Biochemist: The target is a DUF2203 family protein from Actinomycetota, or possibly one domain of it: MRDPSADPRLYRVRHFTPAEANAELEHVRPLVERLVEHRRAHVAALARQEELEGRIRGNGGGIPPAVLAEATAAVEREARSLARTVDEIAEHGAEVKDLDEGLIDFPALHRGETVLLCWRLGEDEIRYWHRVADGFAGRRPVEELDDSASK

The starting minibinder is: PSKKNINMAFKLRRLLRMLESILEILGGDSTITPVMKEIIIDELEAIVDPDEAKKLKKKVLKAKNIEEIIEFIKEYIEELQ

This is the structural model for those sequences.
Amino acid sequence: MRDPSADPRLYRVRHFTPAEANAELEHVRPLVERLVEHRRAHVAALARQEELEGRIRGNGGGIPPAVLAEATAAVEREARSLARTVDEIAEHGAEVKDLDEGLIDFPALHRGETVLLCWRLGEDEIRYWHRVADGFAGRRPVEELDDSASK
Amino acid sequence: PSKKNINMAFKLRRLLRMLESILEILGGDSTITPVMKEIIIDELEAIVDPDEAKKLKKKVLKAKNIEEIIEFIKEYIEELQ
Repeated sequence: MRDPSADPRLYRVRHFTPAEANAELEHVRPLVERLVEHRRAHVAALARQEELEGRIRGNGGGIPPAVLAEATAAVEREARSLARTVDEIAEHGAEVKDLDEGLIDFPALHRGETVLLCWRLGEDEIRYWHRVADGFAGRRPVEELDDSASK
Repeated sequence: PSKKNINMAFKLRRLLRMLESILEILGGDSTITPVMKEIIIDELEAIVDPDEAKKLKKKVLKAKNIEEIIEFIKEYIEELQ
């Protein structure tokens, strides 16, 4: 078996046209909805755990052990769910870029260079791309995308 | 070791269990994405003092994989002992 790290073609990122990425979005959108829900739950569970631990320190332990154990279990459960959901989104070819806003990118080609098709939860479809270095703030309309090499 | 250090070490061992669960989810490919690092950093910031959290955050951000993160957390626990 050849070492993939030694062959540049094996390092190629899977690239999408806007049409291909929008087809994947039908399957990915529910995953991003779950991702944001798990993110909110994880943050809330951490805050709850921290609140309970603070009360125990301040009052000398007026909180039943099961209450803290439940908060701790929620932190662990939501962290695992976040990791699983990120991985499921990656299996569809997208990378999660922001857990709070539900921002994902699909790799695409612009004049032979890798760029990123950009979608945020709440948008009806993928309509924008940006250069890797520019990020969300540098989004451009897909009408400016030159992916003719993929044709 | 102080009561504070004993509690911190307990919470850090709990974090280690979570990290091993995440490694299993990733199917043994220990390459870690920036958002996965964010999840770990959120947990660390809830466990350790702000100054130590800044130091450990830098190590998380530089880590190539989950195993490196597990390793330096184990080292930090040893320092608390």

Structural biologist: Every structure and outcome here is computed, so the verdicts reflect predicted interface scores rather than measured affinities.

Biochemist: What does Glu43Met do in the binder's second helix?

Structural biologist: Glu43 lies against target His42 and hydrogen-bonds to it. The predicted effect is positive, and this variant becomes the parent sequence. Methionine still touches His42 and adds target Val75 and Ala79, a greasy patch that probably suits it better than a carboxylate. Meanwhile, binder Arg14 switches its salt bridge from target Glu53 to Glu76.

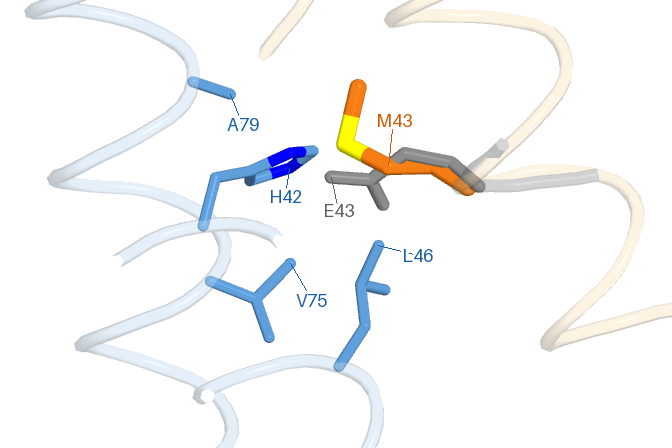
Glu43Met is shown with the old side chain gray, the new one orange, and target His42, Leu46, Val75 and Ala79 blue. Here and below, any dashes link polar atoms that lie close in one sampled model; the description keeps to bonds found in a majority of the models.

Biochemist: What about Lys11Leu + Ile22Phe + Leu23Arg + Ala46Val?

Structural biologist: Lys11 pairs with target Glu53, Ile22 rests on target Arg80 and Ala83, Leu23 has no lasting contact, and Ala46 grazes the target. The variant is superior by the score, so all four substitutions carry forward. Val46 meets target Leu46, Gln49 and Glu50, while Phe22 covers Ala79 and Ala83. Leu11 gives up the salt bridge, and Arg23 finds no partner. Fuller packing may explain the gain, though no substitution is isolated.

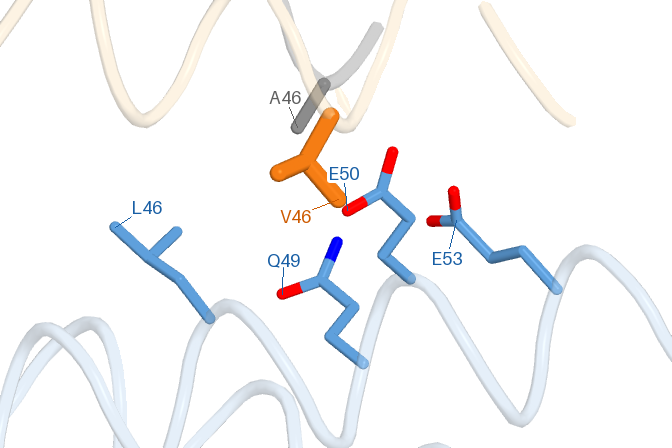
Ala46Val is shown with target Leu46, Gln49, Glu50 and Glu53.

Biochemist: How does Leu11Asn + Pro34His + Ile39Met fare?

Structural biologist: Leu11 and Pro34 only brush the target, whereas Ile39 sits against its Leu82 and Leu99. The predicted effect is strongly negative, and the parent sequence stays. No reliable binding arrangement emerges, so contacts cannot tell us which substitution is responsible.

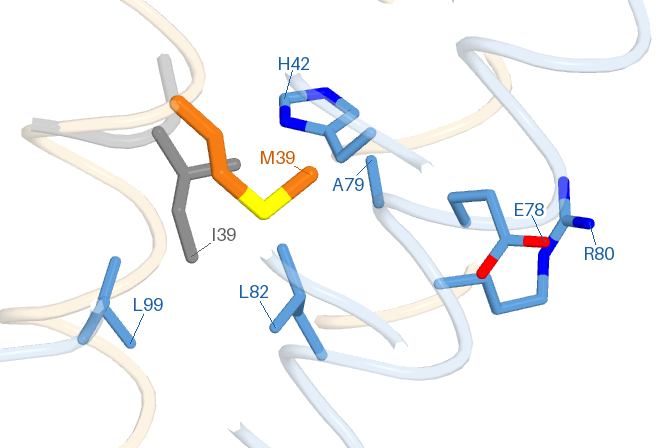
Ile39Met, overlaid on the parent's pose, appears near target His42, Leu82 and Leu99.

Biochemist: And Val35Thr + Glu38Lys + Met43Val + Ile47Val?

Structural biologist: Val35 contacts target Val96, Lys97 and Leu99. Glu38 pairs with target Arg39 but lies near Asp100, Met43 covers target Val75 and Ala79, and Ile47 skims target Gln49. This variant is far inferior by the score. Thr35 gains a hydrogen bond to the Val96 backbone, but Lys38 faces the positive Arg39, and Val43, like Val47, hardly reaches the target. Repulsion and lost packing plausibly both contribute.

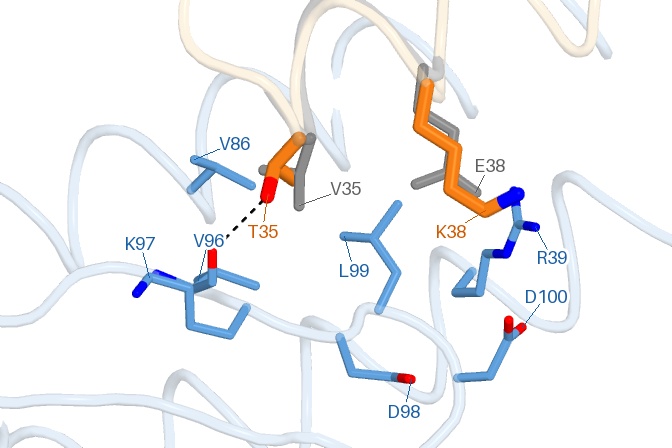
Val35Thr and Glu38Lys are shown with target Arg39, Val96, Lys97, Leu99 and Asp100.

Biochemist: What happens with Val35Ile + Ile39Phe + Asp42Asn?

Structural biologist: Val35 and Ile39 flank target Leu99, and Asp42 forms a salt bridge with target Arg39. The predicted effect is negative by a wide margin, with no dependable placement of the binder. Crowding around Leu99 or the missing charge could be responsible, but both are guesses.

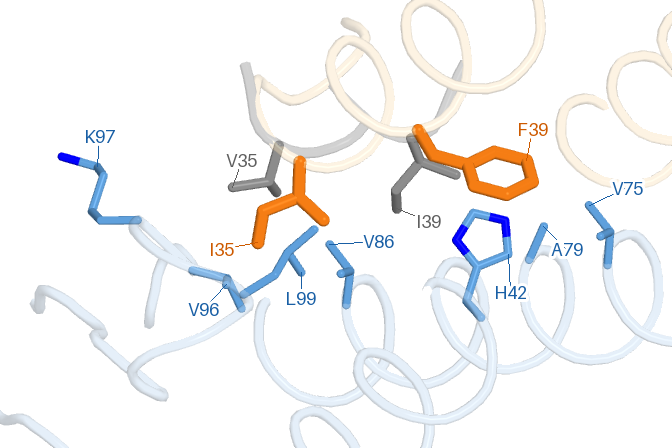
Ile39Phe and Val35Ile, overlaid on the parent's pose, appear near target His42, Ala79, Val96 and Leu99.

Biochemist: What comes of Arg14His + Ser21Gln + Thr31Val?

Structural biologist: In the first helix, Arg14 lies on target Thr72 and pairs with Glu76, while Ser21 touches target Arg80. Thr31, in a loop, has no regular partner. By the score, the variant is inferior. His14 keeps both neighbors but trades the salt bridge for a hydrogen bond. Gln21 hydrogen-bonds to Arg80, and Val31 reaches target Leu10. The lost charge pair may outweigh these additions.

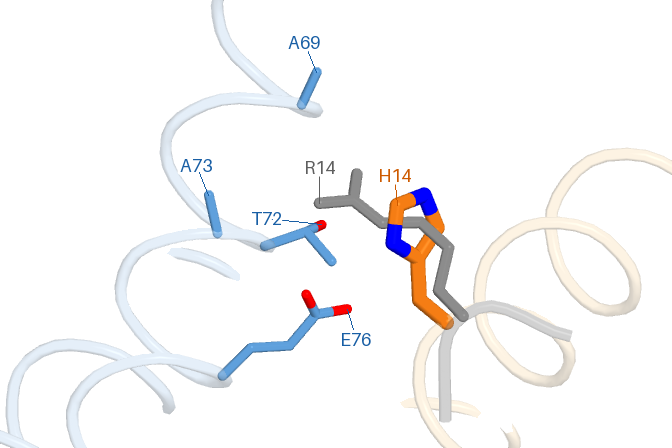
Arg14His is shown with target Thr72 and Glu76.

Biochemist: What does Ile39Val do alone?

Structural biologist: Ile39 nestles against target Leu82 and Leu99. The predicted effect is neutral, and the parent sequence keeps isoleucine. Valine, one carbon smaller, only lightly touches those leucines and target His42 and Ala79. Tight packing here is apparently not essential.

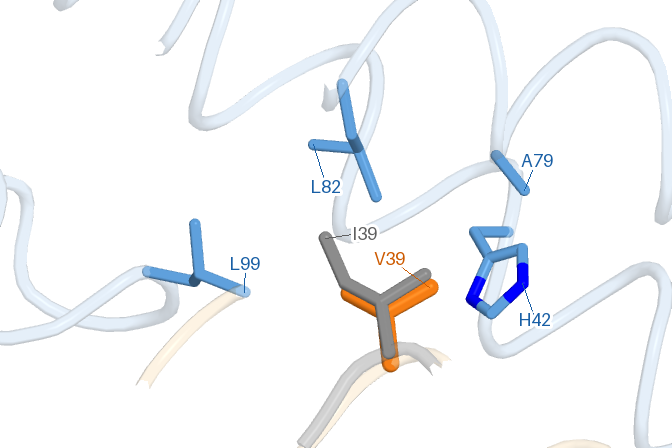
Ile39Val is shown with target His42, Ala79, Leu82 and Leu99.

Biochemist: And Arg14Leu alone?

Structural biologist: Arg14 supplies packing on target Thr72 and a salt bridge to Glu76. Replacing it has a negative predicted effect. Leucine retains only Thr72, and although binder Arg17 takes over the pairing with Glu76, that does not compensate. Together with the histidine variant, this suggests that position 14 needs a long, positively charged side chain.

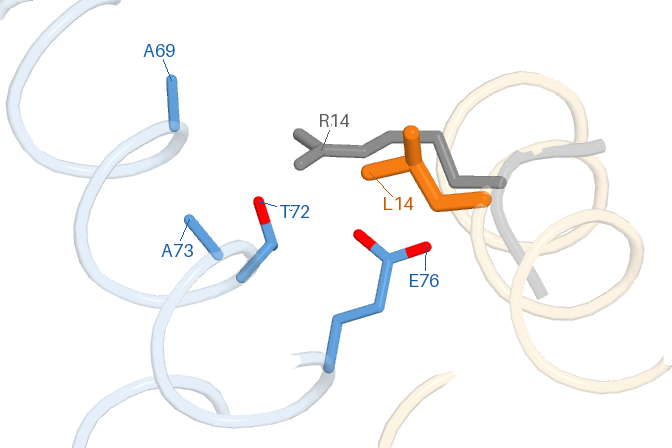
Arg14Leu is shown with target Thr72 and Glu76.

Biochemist: Where does Leu26Met + Met36Ala + Glu38Lys + Asp42Gln lead?

Structural biologist: Leu26 touches target Asp87, Met36 lies on target Ala83 and Val86, and both acids pair with target Arg39. The variant is about level by the score and is not kept. The binder sits differently, however: Lys38 pairs with target Asp98, and Gln42 hydrogen-bonds to Asp98, Asp100 and the Leu99 backbone. Met26 reaches target Val132, while Ala36 loses contact. The new polar contacts may offset the losses, but they say little about the original arrangement.

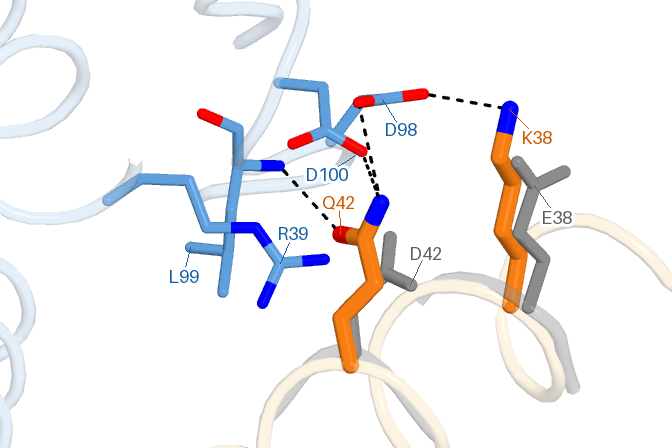
Asp42Gln and Glu38Lys are shown near target Arg39, Asp98, Leu99 and Asp100, with the old binder overlaid on the new pose.

Biochemist: How about Leu11Gln + Met18Leu + Ser21Glu?

Structural biologist: Leu11 is at the edge of the interface, Met18 rests on target Glu76 and Ala79, and Ser21 touches target Arg80. Here the predicted effect is positive, giving a new parent sequence. Glu21 forms a salt bridge with Arg80, Leu18 lies against Glu76 and Arg80, and Gln11 stays peripheral. The added charge pair is a likely contributor, though it cannot be separated from the other changes.

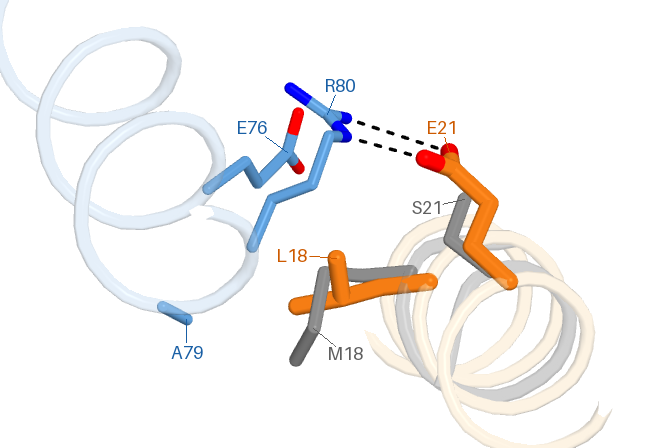
Met18Leu and Ser21Glu are shown with target Glu76, Ala79 and Arg80.

Biochemist: What is the result of Arg14Asn + Val35Asp + Met36Val?

Structural biologist: Arg14 pairs with target Glu76, Val35 lies on target Val96, Lys97 and Leu99, and Met36 covers target Ala83 and Val86. The variant is greatly inferior by the score, and its position on the target is uncertain. Losing the arginine and putting a charge against a largely nonpolar surface are both plausible causes.

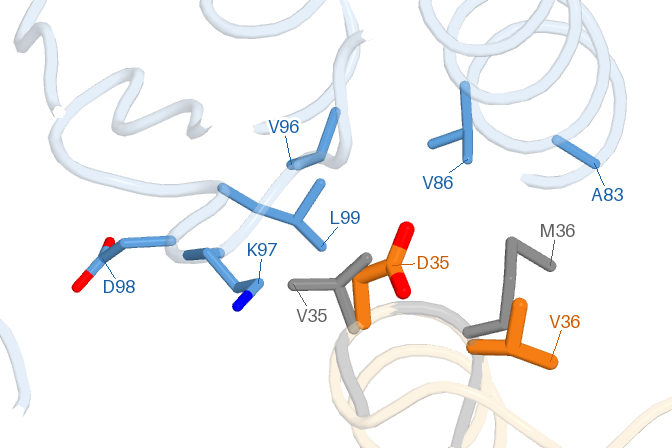
Val35Asp and Met36Val are shown with target Ala83, Val86, Val96 and Leu99.

Biochemist: Does Glu38Asp change anything?

Structural biologist: Glu38 lies between an opposite charge, target Arg39, and a like one, target Asp100. The score is essentially unchanged, so glutamate stays. The shorter aspartate engages neither consistently. Perhaps the lost attraction and the relieved repulsion cancel, or perhaps binder Asp42 is partner enough for Arg39.

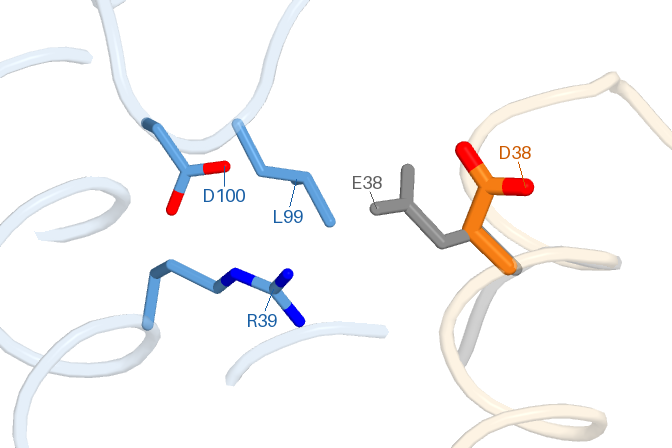
Glu38Asp is shown with target Arg39, Leu99 and Asp100.

Biochemist: What about Val35Trp + Ile39Phe + Asp42Leu + Val46Asn?

Structural biologist: Along the second helix, Val35 and Ile39 meet target Leu99, Asp42 pairs with target Arg39, and Val46 contacts target Leu46, Gln49 and Glu50. The predicted effect is severely negative, and no trustworthy complex results. Two aromatic rings may be too bulky here, but the variant also removes a charge and makes a packing residue polar.

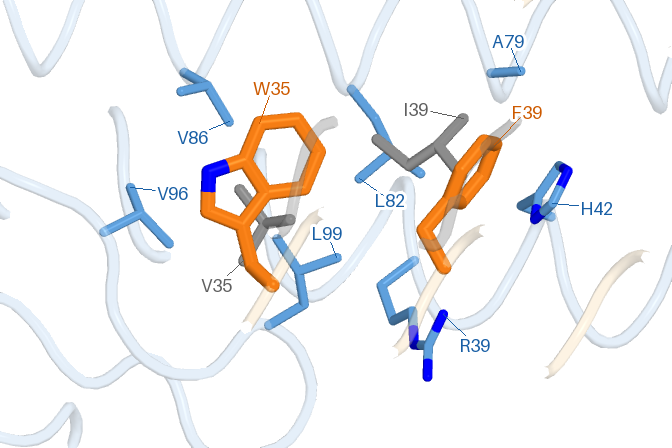
Val35Trp and Ile39Phe are shown near target Leu82, Val86, Val96 and Leu99.

Biochemist: How does Met43Asn compare?

Structural biologist: Met43 spans target Val75 and Ala79. Asparagine is inferior by the score. It hydrogen-bonds to target His42, as the starting glutamate does, but leaves the nonpolar patch. Both polar residues trail methionine in single substitutions, which suggests that covering the patch is worth more than that bond.

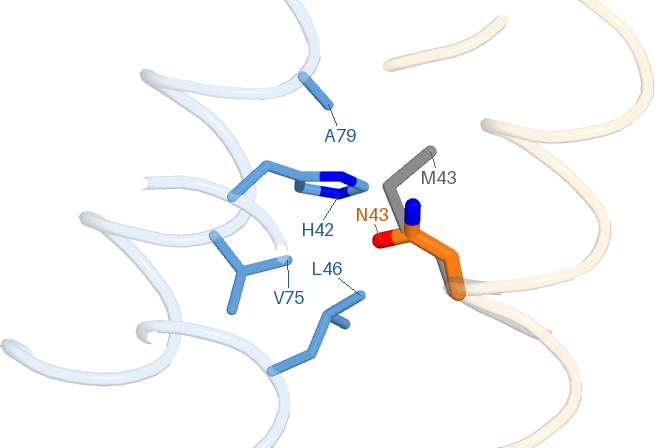
Met43Asn is shown with target His42, Leu46, Val75 and Ala79.

Biochemist: And Phe22Trp + Glu38Asn + Met43Tyr?

Structural biologist: Phe22 covers target Ala79 and Ala83, Glu38 pairs with target Arg39, and Met43 touches target Val75 and Ala79. The combination has a large negative predicted effect. Trp22 keeps both alanines, Asn38 has no stable partner, and Tyr43 retains only Val75. Binder Gln11 gains hydrogen bonds to target Gln49 and Glu53. These contacts do not fully explain so large a drop, but since losing the position 38 salt bridge is tolerated with aspartate, the larger rings are the likelier suspects.

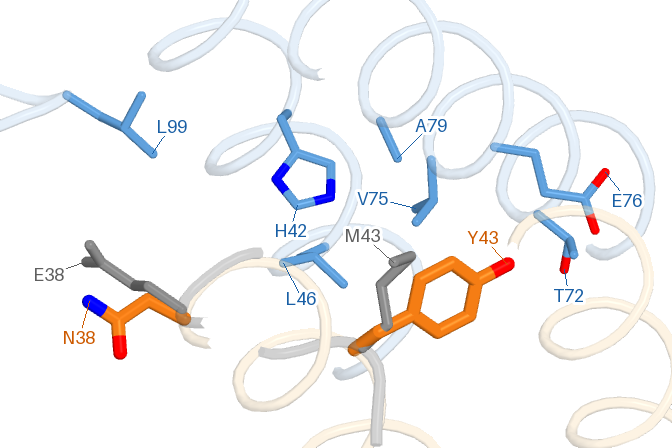
Met43Tyr and Glu38Asn are shown near target His42, Val75, Ala79 and Leu99.

Biochemist: What does Thr33Arg + Val35Leu + Ile39Leu give?

Structural biologist: Thr33, in a loop, brushes target Glu95, while Val35 and Ile39 lie on either side of target Leu99. The variant comes out inferior by the score. Arg33 gains a salt bridge with target Asp87, and both leucines keep their predecessors' partners, though binder Met36 loses target Val86. The contacts offer no clear explanation; leucine's shape may simply fit less well.

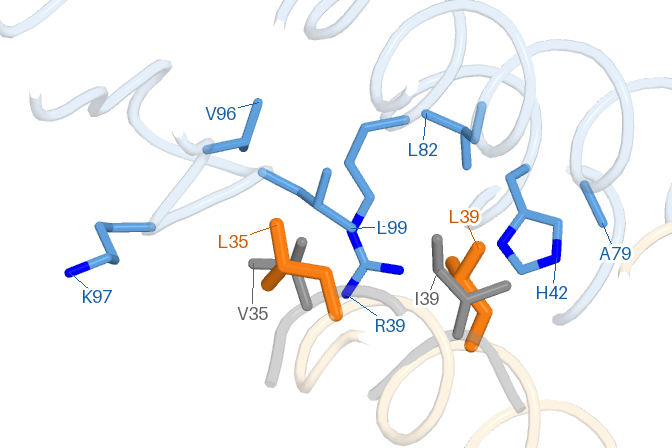
Val35Leu and Ile39Leu are shown with target Leu82, Val96, Lys97 and Leu99.

Biochemist: Which design is best overall?

Structural biologist: It is the parent sequence carrying Lys11Gln + Met18Leu + Ser21Glu + Ile22Phe + Leu23Arg + Glu43Met + Ala46Val. It is far superior to the start by the score, with a confidently predicted interface: PSKKNINMAFQLRRLLRLLEEFREILGGDSTITPVMKEIIIDMLEVIVDPDEAKKLKKKVLKAKNIEEIIEFIKEYIEELQ

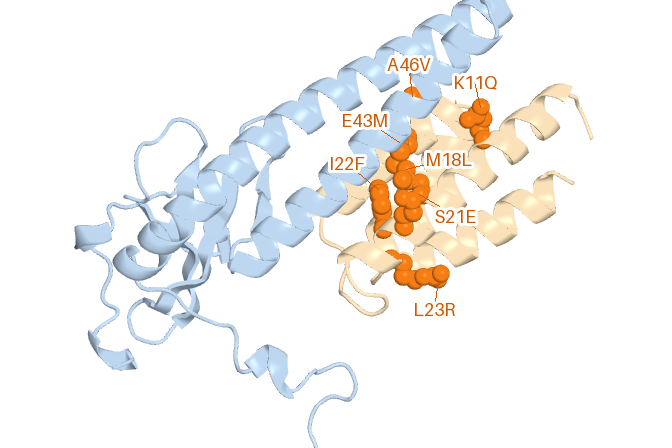
The final complex has the target pale blue, the binder pale orange, and side chains that differ from the start as orange spheres.

Biochemist: So what does this target want from a binder?

Structural biologist: The predictions favor two helices with moderately sized nonpolar side chains, bordered by complementary charges. Single substitutions best support Met43, flexible and hydrophobic over target Val75 and Ala79, and Arg14, long and positive beside target Glu76.

The remaining evidence comes mostly from combinations and contacts. In the first helix, Leu18, Phe22 and Ile25 cover the target helix from Glu76 to Asp87, and the acidic Glu21 pairs with its Arg80. In the second, Val35 and Ile39 flank target Leu99, Met36 covers target Ala83 and Val86, Asp42 pairs with target Arg39, and Val46 meets target Leu46. Position 39 tolerates valine, and position 38 tolerates either acid.

The predictions argue against polar residues at 43 and against removing the arginine at 14. Less firmly, they disfavor polar or larger residues at 35, aromatic rings at 39 or 43, and a positive charge facing target Arg39. An added hydrogen bond or salt bridge does not by itself ensure a better predicted interface.